# A nanobody interface on an Acinetobacter kinase

A phenylalanine on a strand near the C-terminus of an Acinetobacter kinase lies at the centre of the site examined here, where all three CDR loops of a nanobody meet it. Every structure and binding outcome below comes from prediction; none has been measured.

Target sequence: MNFHINPDHYLQTAQGRIFSEASNRLAWQKCYADLQHYLSSSSAIRCIYLLVGAQGSGKTSWVKHKMQVQTDCIFFDAILVKKSERMPILQYAQQFDIPCVAVCLMTPLQQCLERNRQRPTDEIVNTAALRNVYHAYEQPTLDEGFTDILFITPELNVQ

Starting binder sequence: EVQLVESGGGLVQAGGSLRLFCAASGFTSRIALTAWLRQAPGKRREWVAYITILGYTDYADSVRDRFTISRDNAKNTVSLQMNSLKPEDTAIYFCAAQSAGGVFSLTNPDSYDHWGQGTQVTVSS

Predicted starting complex, target first:
């Protein structure tokens, strides 16, 4: 059985998606609680995939496709562009002796911006915020504790 | 369609330096990542360093701070500067590349879709 952890799962309301500091903090707390619950309650978990990339990079689409061809994995699908943001997840995984794999979305900034504009209106991220996330990117490295790094390279659209 | 040719291997004394070159030709505009791997006698091929089309680099722990990977886009060349060489660095060094539009695993040699023939590096004590 696969598990998809995403803060956006906790941000939806009848009026659309919420973008407040308090609701974001709570959503992240729930994501960590979900992670800890899945790791402690299931001995079948084989791997944790950490998705690394800005909004519009294709993280959720990759997760949905991968979940159809793989089982018994946790997919942590969030904004994890900094090493400090990834470290708590890696520490939980080490406690349960579960391998972690970084999934690096190599999507160019312009493609991220275009995909963001095509989102539902209540899901569009502020362009300046997206640029800030993209430029804050710190390449995942094996010395963080990952057992492997997967690179997801987009088609190069030169025409 | 992509061809990779390594050069710069040879014999060097421990503590010395070598610079390897990987020249790419053919359909090179689609290369997303270039890596160096090495194979010592009787050992499995292991990853050494990579550089992405976005310029990010990383190194295996055994060579960190001694080796530097760099890219010259004008010459379609990736180089590996190897300093403070040790006898344990003796191996055949391979250049490998992954084309854009795919998924590849850093630690799985079978993930790379283009390979050079290799160049021998021998470090004497």
């Amino acid at each position: 059985m696969n598990f998809h952890i995403n803060p956006d799962h906790y941000l939806q309301t009848a009026q659309g998606r919420i973008f407040s500091e308090a609701s974001n903090r709570l959503a992240w707390q729930k994501c960590y609680a979900d992670l800890q619950h899945y790791l402690s309650s299931s001995s079948a978990i084989r791997c944790i995939y950490l998705l690394v990339g800005a909004q519009g990079s294709g993280k959720t689409s990759w997760v949905k496709h991968k979940m159809q061809v793989q089982t018994d994995c946790i997919f942590f699908d969030a904004i994890l562009v900094k090493k400090s943001e990834r470290m708590p997840i890696l520490q939980y995984a080490q406690q349960f002796d579960i391998p972690c794999v970084a999934v690096c979305l190599m999507t160019p900034l312009q493609q991220c911006l275009e995909r963001n504009r095509q989102r539902p209106t209540d899901e569009i991220v502020n362009t300046a915020a997206l640029r800030n996330v993209y430029h804050a990117y710190e390449q995942p490295t094996l010395d963080e504790g990952f057992t492997d790094i997967l690179f997801i390279t987009p088609e190069l659209n030169v025409q | 369609e992509v061809q990779l040719v390594e050069s710069g291997g040879g014999l060097v004394q421990a503590g010395g330096s070598l610079r390897l070159f990987c020249a790419a030709s053919g359909f090179t505009s689609r290369i997303a990542l270039t890596a160096w791997l090495r194979q010592a006698p009787g050992k499995r091929r292991e990853w050494v360093a990579y550089i992405t089309i976005l310029g990010y680099t990383d190194y295996a722990d055994s060579v960190r701070d001694r080796f530097t990977i760099s890219r010259d886009n004008a010459k379609n060349t990736v180089s590996l500067q190897m300093n403070s060489l040790k006898p344990e660095d003796t191996a055949i060094y391979f250049c490998a590349a992954q084309s854009a539009g795919g998924v590849f695993s850093l630690t799985n040699p079978d993930s790379y879709d283009h390979w050079g023939q290799g160049t021998q590096v021998t470090v004497s004590s």

That phenylalanine, target F151, is flanked by binder L33, Y50 and F104. CDR3 runs alongside its strand, forming backbone hydrogen bonds between target D148 and P154. CDR2 covers target M106, Y137 and Q139, and binder R30 in CDR1 forms a salt bridge with target E155. Each mutation is made in the binder, on the running best, which is initially the starting design.

## CDR3 and CDR2 beside target D148 and Q139

Incorporating T107R is predicted to leave affinity essentially unaltered. The threonine packs against target D148 and hydrogen-bonds to it through both side chain and backbone. Arginine gives up the side-chain bond but keeps the other contacts and reaches target L142, which may compensate. The mutation is not retained.

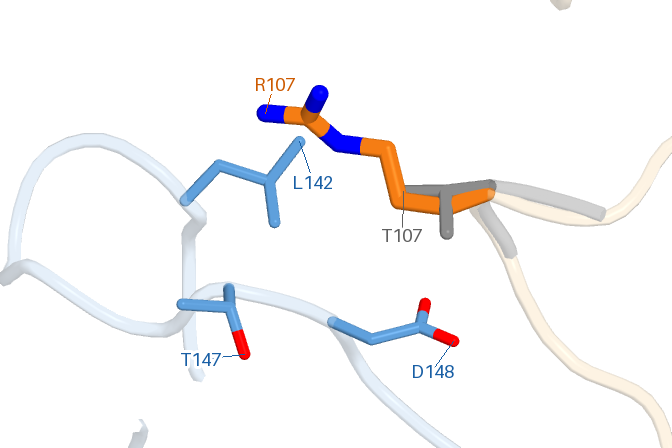
T107R beside target L142, T147 and D148, with the old side chain in gray, the new one in orange and target residues in blue. Throughout, dashed lines are the polar contacts of just the one model drawn; the text goes by what most predictions agree on, which may be fewer bonds.

Relative to the running best, Y56Q makes the modelled interaction neither stronger nor weaker. The CDR2 tyrosine lies against target Y137 and Q139, whereas glutamine meets only Y137. The aromatic ring thus appears dispensable, although the running best keeps it.

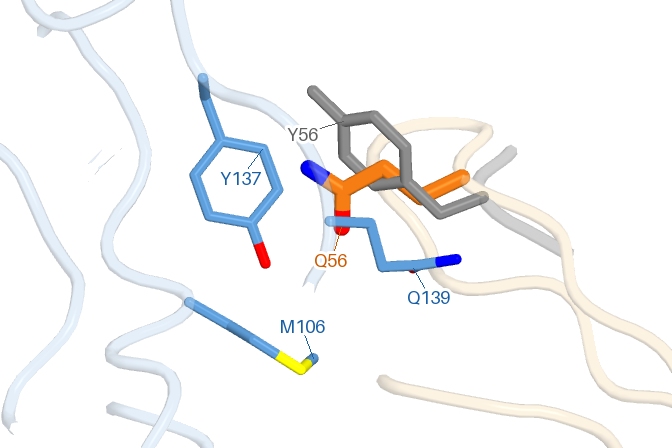
Y56Q with target M106, Y137 and Q139.

Y50K, within CDR2, disfavors predicted binding and is discarded. Tyrosine offers a hydrogen bond to target Q139 and a ring to target F151, while the lysine mutant cannot be placed reliably on the target. A flexible, charged chain is probably a poor substitute in this partly aromatic setting.

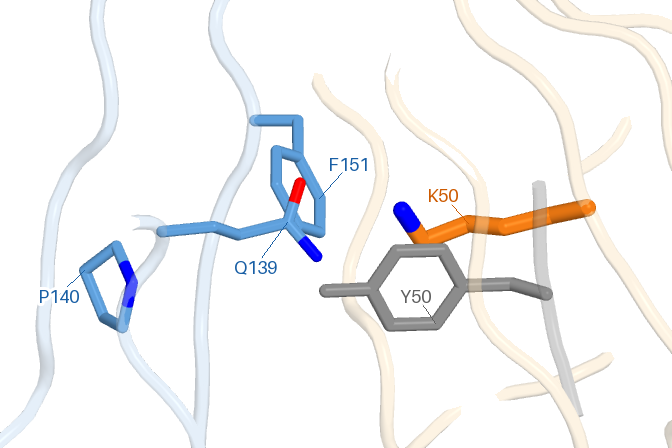
Y50K with target Q139, P140 and F151.

## CDR1 and the CDR3 glycines

In the S29T mutant, the computed interaction is preserved. Serine and threonine alike only graze target L156 from CDR1, so the added methyl group seems to have little to act on. Serine stays.

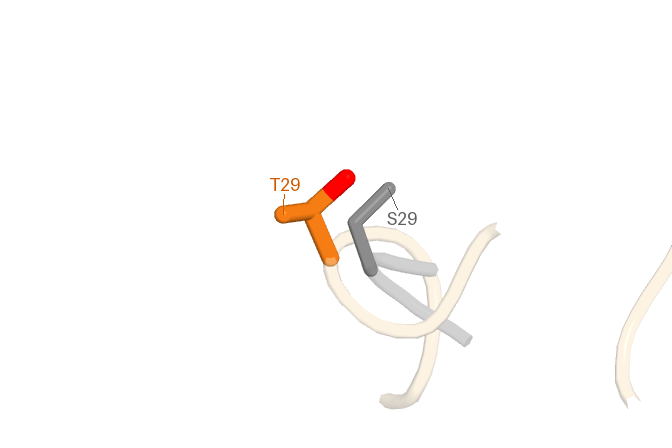
S29T, with no target residue near enough to be drawn.

With G101I in place, predicted binding is weaker than for the running best. The glycine backbone hydrogen-bonds to the backbones of target T153 and P154. Isoleucine loses these bonds and rests against target E155, while the backbone of binder A100 picks up a bond to target T153. A side chain here appears to disturb the close approach of the two chains, and the mutant is dropped.

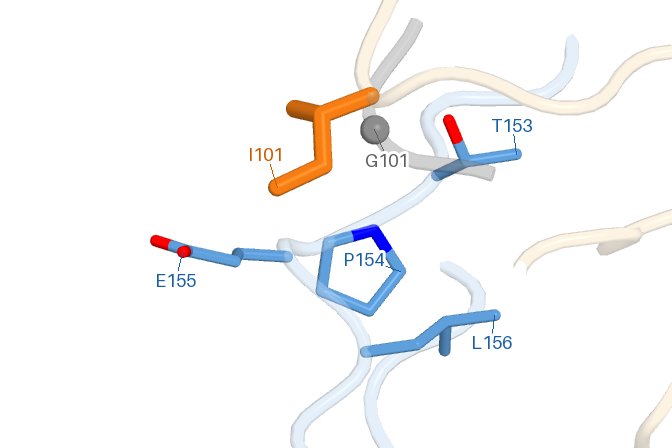
G101I with target T153, P154, E155 and L156.

Incorporating G101Y is expected to reduce affinity. In place of the glycine's backbone pairing, this mutant has no dependable binding arrangement. Together with the isoleucine result, this suggests that the loop needs the small size or conformational freedom of glycine, which is kept.

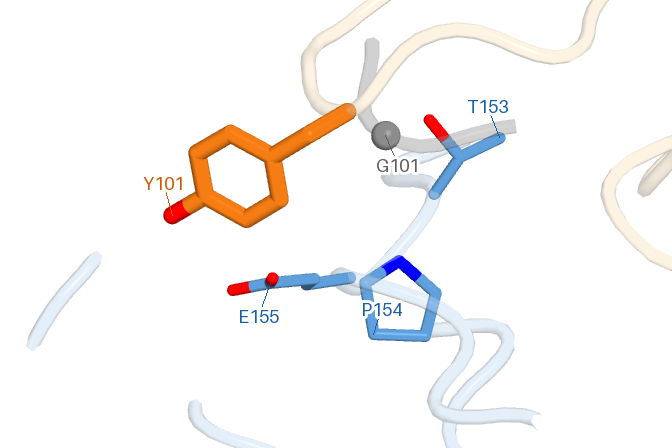
G101Y with target T153, P154 and E155.

## The surfaces around target M106 and L142

Relative to the running best, I53F makes the predicted interaction stronger. Isoleucine contacts target L156, whereas phenylalanine settles against target M106, whose flexible, sulfur-containing side chain generally suits aromatic rings. That pairing may outweigh the accompanying loss of contact between binder L106 and target F151. I53F is carried forward.

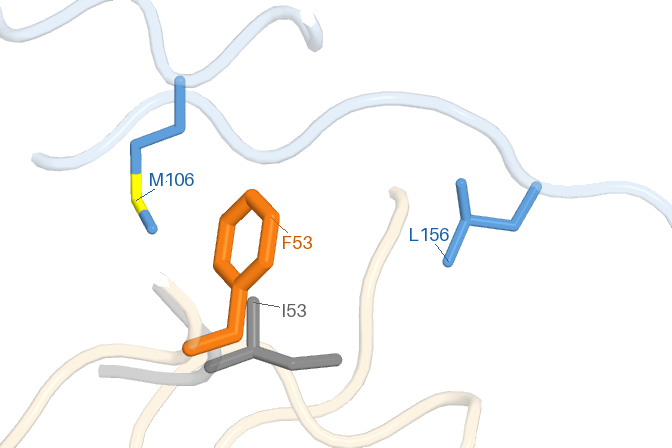
I53F with target M106 and L156.

L106D, within the binder's CDR3, strongly disfavors modelled binding. Leucine nestles against target L142 and I149 while its backbone bonds to target D148 and I149. The aspartate mutant yields no reliable complex, plausibly because it puts a negative charge on a hydrophobic patch beside the acidic D148. Leucine is retained.

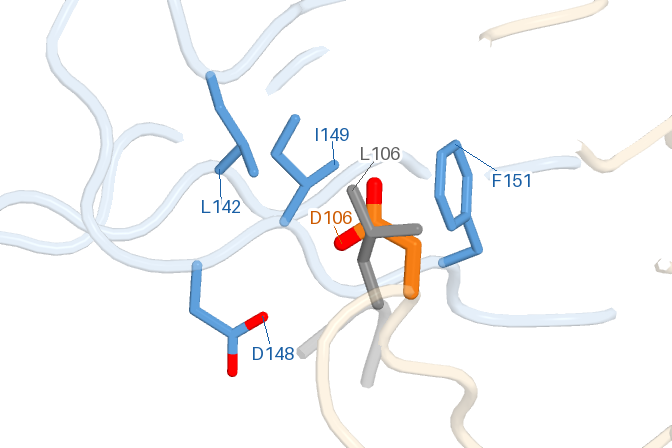
L106D with target L142, D148, I149 and F151.

In the T107G mutant, the predicted interaction is greatly weakened. Threonine in the running best touches target L142 and D148 and hydrogen-bonds to the latter; with glycine, the binder's placement becomes uncertain. Since arginine is tolerated, lost packing or added backbone flexibility is a likelier cause than the missing hydroxyl. The mutation is discarded.

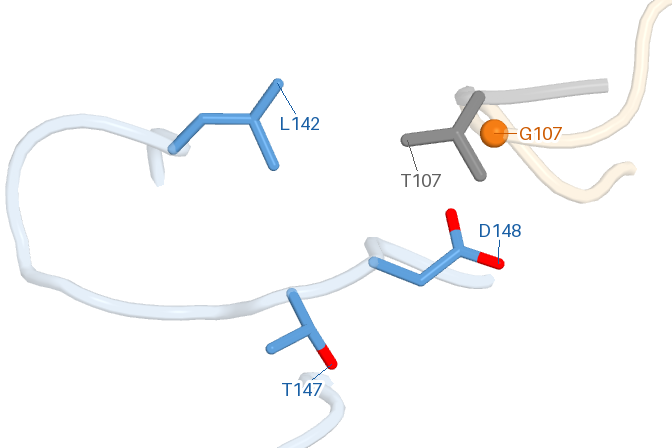
T107G with target L142, T147 and D148.

With T107K in place, computed binding is about the same as for the running best. Lysine loses the side-chain hydrogen bond to target D148, keeps the backbone bond, and lies along target L142, T147 and D148. Like arginine, it seems to supply enough packing to stand in for threonine, which remains in the running best.

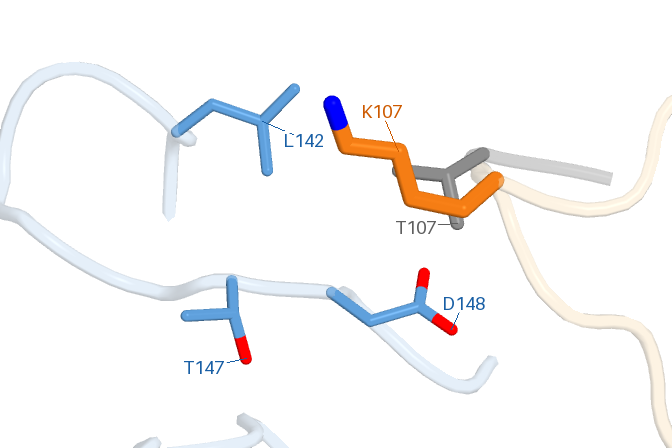
T107K with target L142, T147 and D148.

## CDR2 against the target loop around Y137

Incorporating D58S is not expected to alter affinity appreciably. Aspartate only brushes target T141, and serine makes similarly faint contact with target Q139 and T141. The charge appears to matter little at this edge, and the mutation is not adopted.

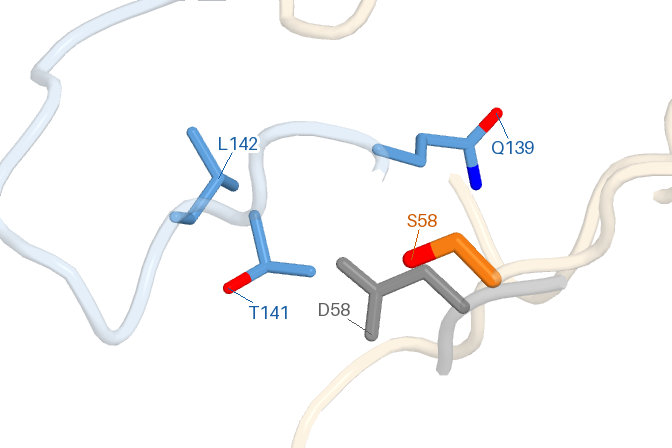
D58S with target Q139, T141 and L142.

Relative to the running best, Y56T leaves the predicted interaction about level and is set aside. Threonine keeps the tyrosine's contact with target Q139 and loses target Y137, the reverse of glutamine. Neither contact seems individually essential.

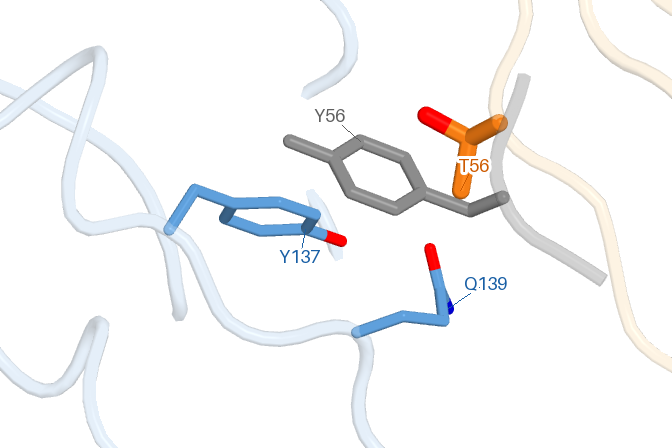
Y56T with target Y137 and Q139.

Y56K has a neutral influence on modelled binding. Lysine holds target Y137 but releases Q139, and binder F104 gains contact with target T153. These shifts bring no evident net benefit, so the running best is unchanged.

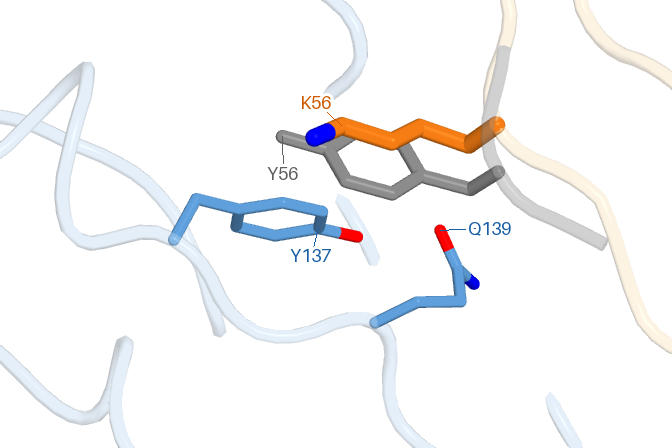
Y56K with target Y137 and Q139.

In the Y56R mutant, the predicted interaction is strengthened. Arginine also keeps target Y137 and gives up Q139, while binder R30 gains contact with target V158. Given the lysine result, positive charge alone is an unlikely explanation. The flat guanidinium group may suit the ring of Y137 better, although the contacts do not establish this. Y56R joins I53F in the running best.

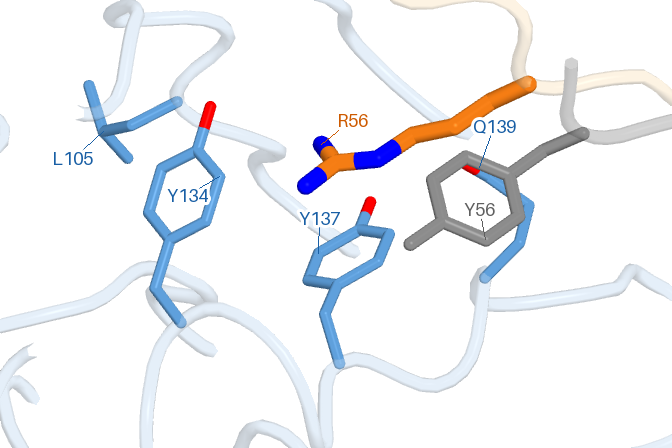
Y56R with target L105, Y134, Y137 and Q139.

## The central strand and its margins

With S99T in place, expected binding matches that of the running best. Either residue hydrogen-bonds to target T153 through the CDR3 backbone, which probably explains the indifference to an extra methyl group. Serine is kept.

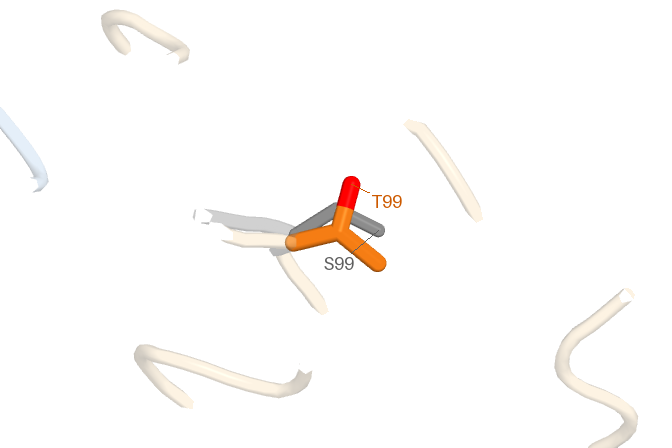
S99T, with no target residue close enough to be shown.

Incorporating Y50T is predicted to reduce affinity sharply. The tyrosine's hydrogen bond to target Q139 and its packing against Q139 and F151 disappear, and threonine makes no lasting contact in return. Binder R30 also loses target V158. Threonine has a hydroxyl but presumably lacks the reach, and like lysine it has no ring. Tyrosine stays.

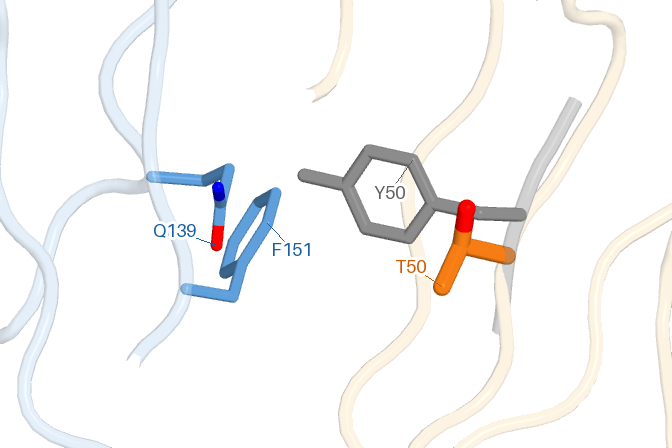
Y50T with target Q139 and F151.

Relative to the running best, Q98N makes the computed interaction stronger. This CDR3 glutamine only skims target T153, the shorter asparagine has no persistent target contact, and binder R30 loses its contact with target V158. The contacts do not explain the gain. Q98N is carried forward with I53F and Y56R.

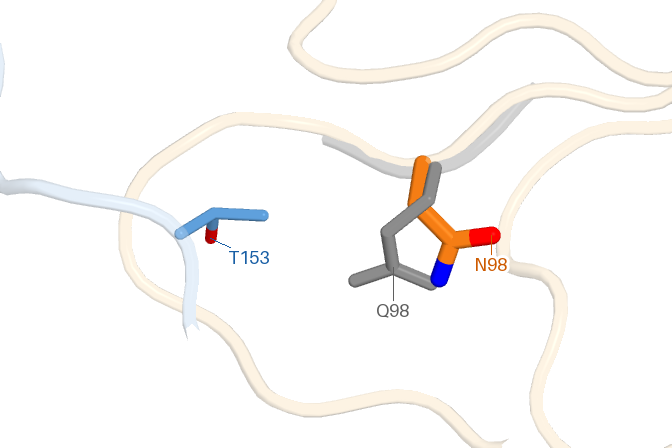
Q98N with target T153.

D58G, within CDR2, favors predicted binding and is retained. Aspartate makes marginal contact with target P140 and T141, glycine makes none consistently, and binder S99 loses its backbone bond to target T153. No new contact accounts for the improvement. Because serine is neutral here on an earlier background, glycine's size or backbone freedom is a more plausible cause than charge removal alone.

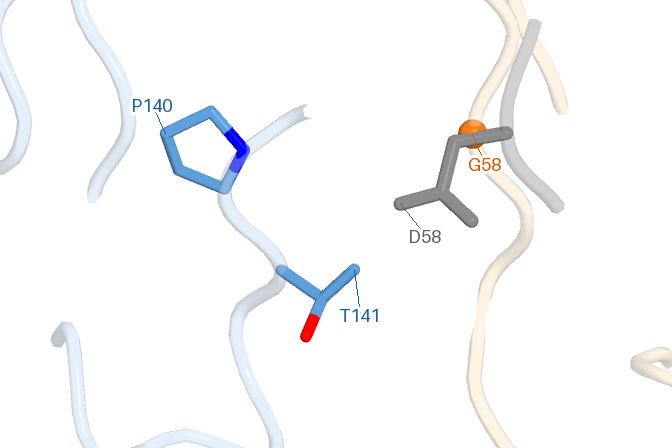
D58G with target P140 and T141.

## The whole interface

The best design overall combines I53F, Y56R, D58G and Q98N. It is predicted to bind far better than the starting design, and its interface is modelled with confidence.

Final binder sequence: EVQLVESGGGLVQAGGSLRLFCAASGFTSRIALTAWLRQAPGKRREWVAYITFLGRTGYADSVRDRFTISRDNAKNTVSLQMNSLKPEDTAIYFCAANSAGGVFSLTNPDSYDHWGQGTQVTVSS

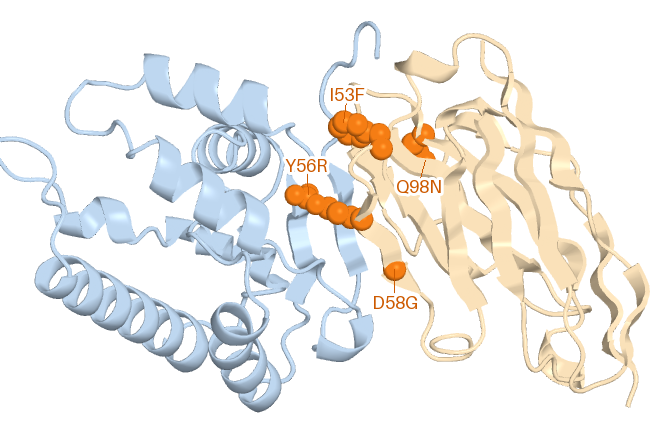
The whole final complex, with the target in pale blue, the binder in pale orange and side chains that differ from the start as orange spheres.

The predictions favor a binder whose CDR3 pairs backbone to backbone with the target's F151 strand. Along that loop they prefer glycine at binder position 101, a hydrophobic leucine at 106, and a side chain at 107 able to pack against target D148, whether threonine, lysine or arginine.

In CDR2, they favor tyrosine at 50 to span target Q139 and F151, and arginine at 56 against target Y137. They also favor phenylalanine at 53, which in the final complex contacts target M106, P108, P154 and L156. At the margins, binder G58 and N98 are preferred without steadily touching the target, for reasons that remain uncertain. The changes to avoid in the binder are bulk at 101, an acidic residue at 106, removal of the side chain at 107 and loss of the tyrosine at 50.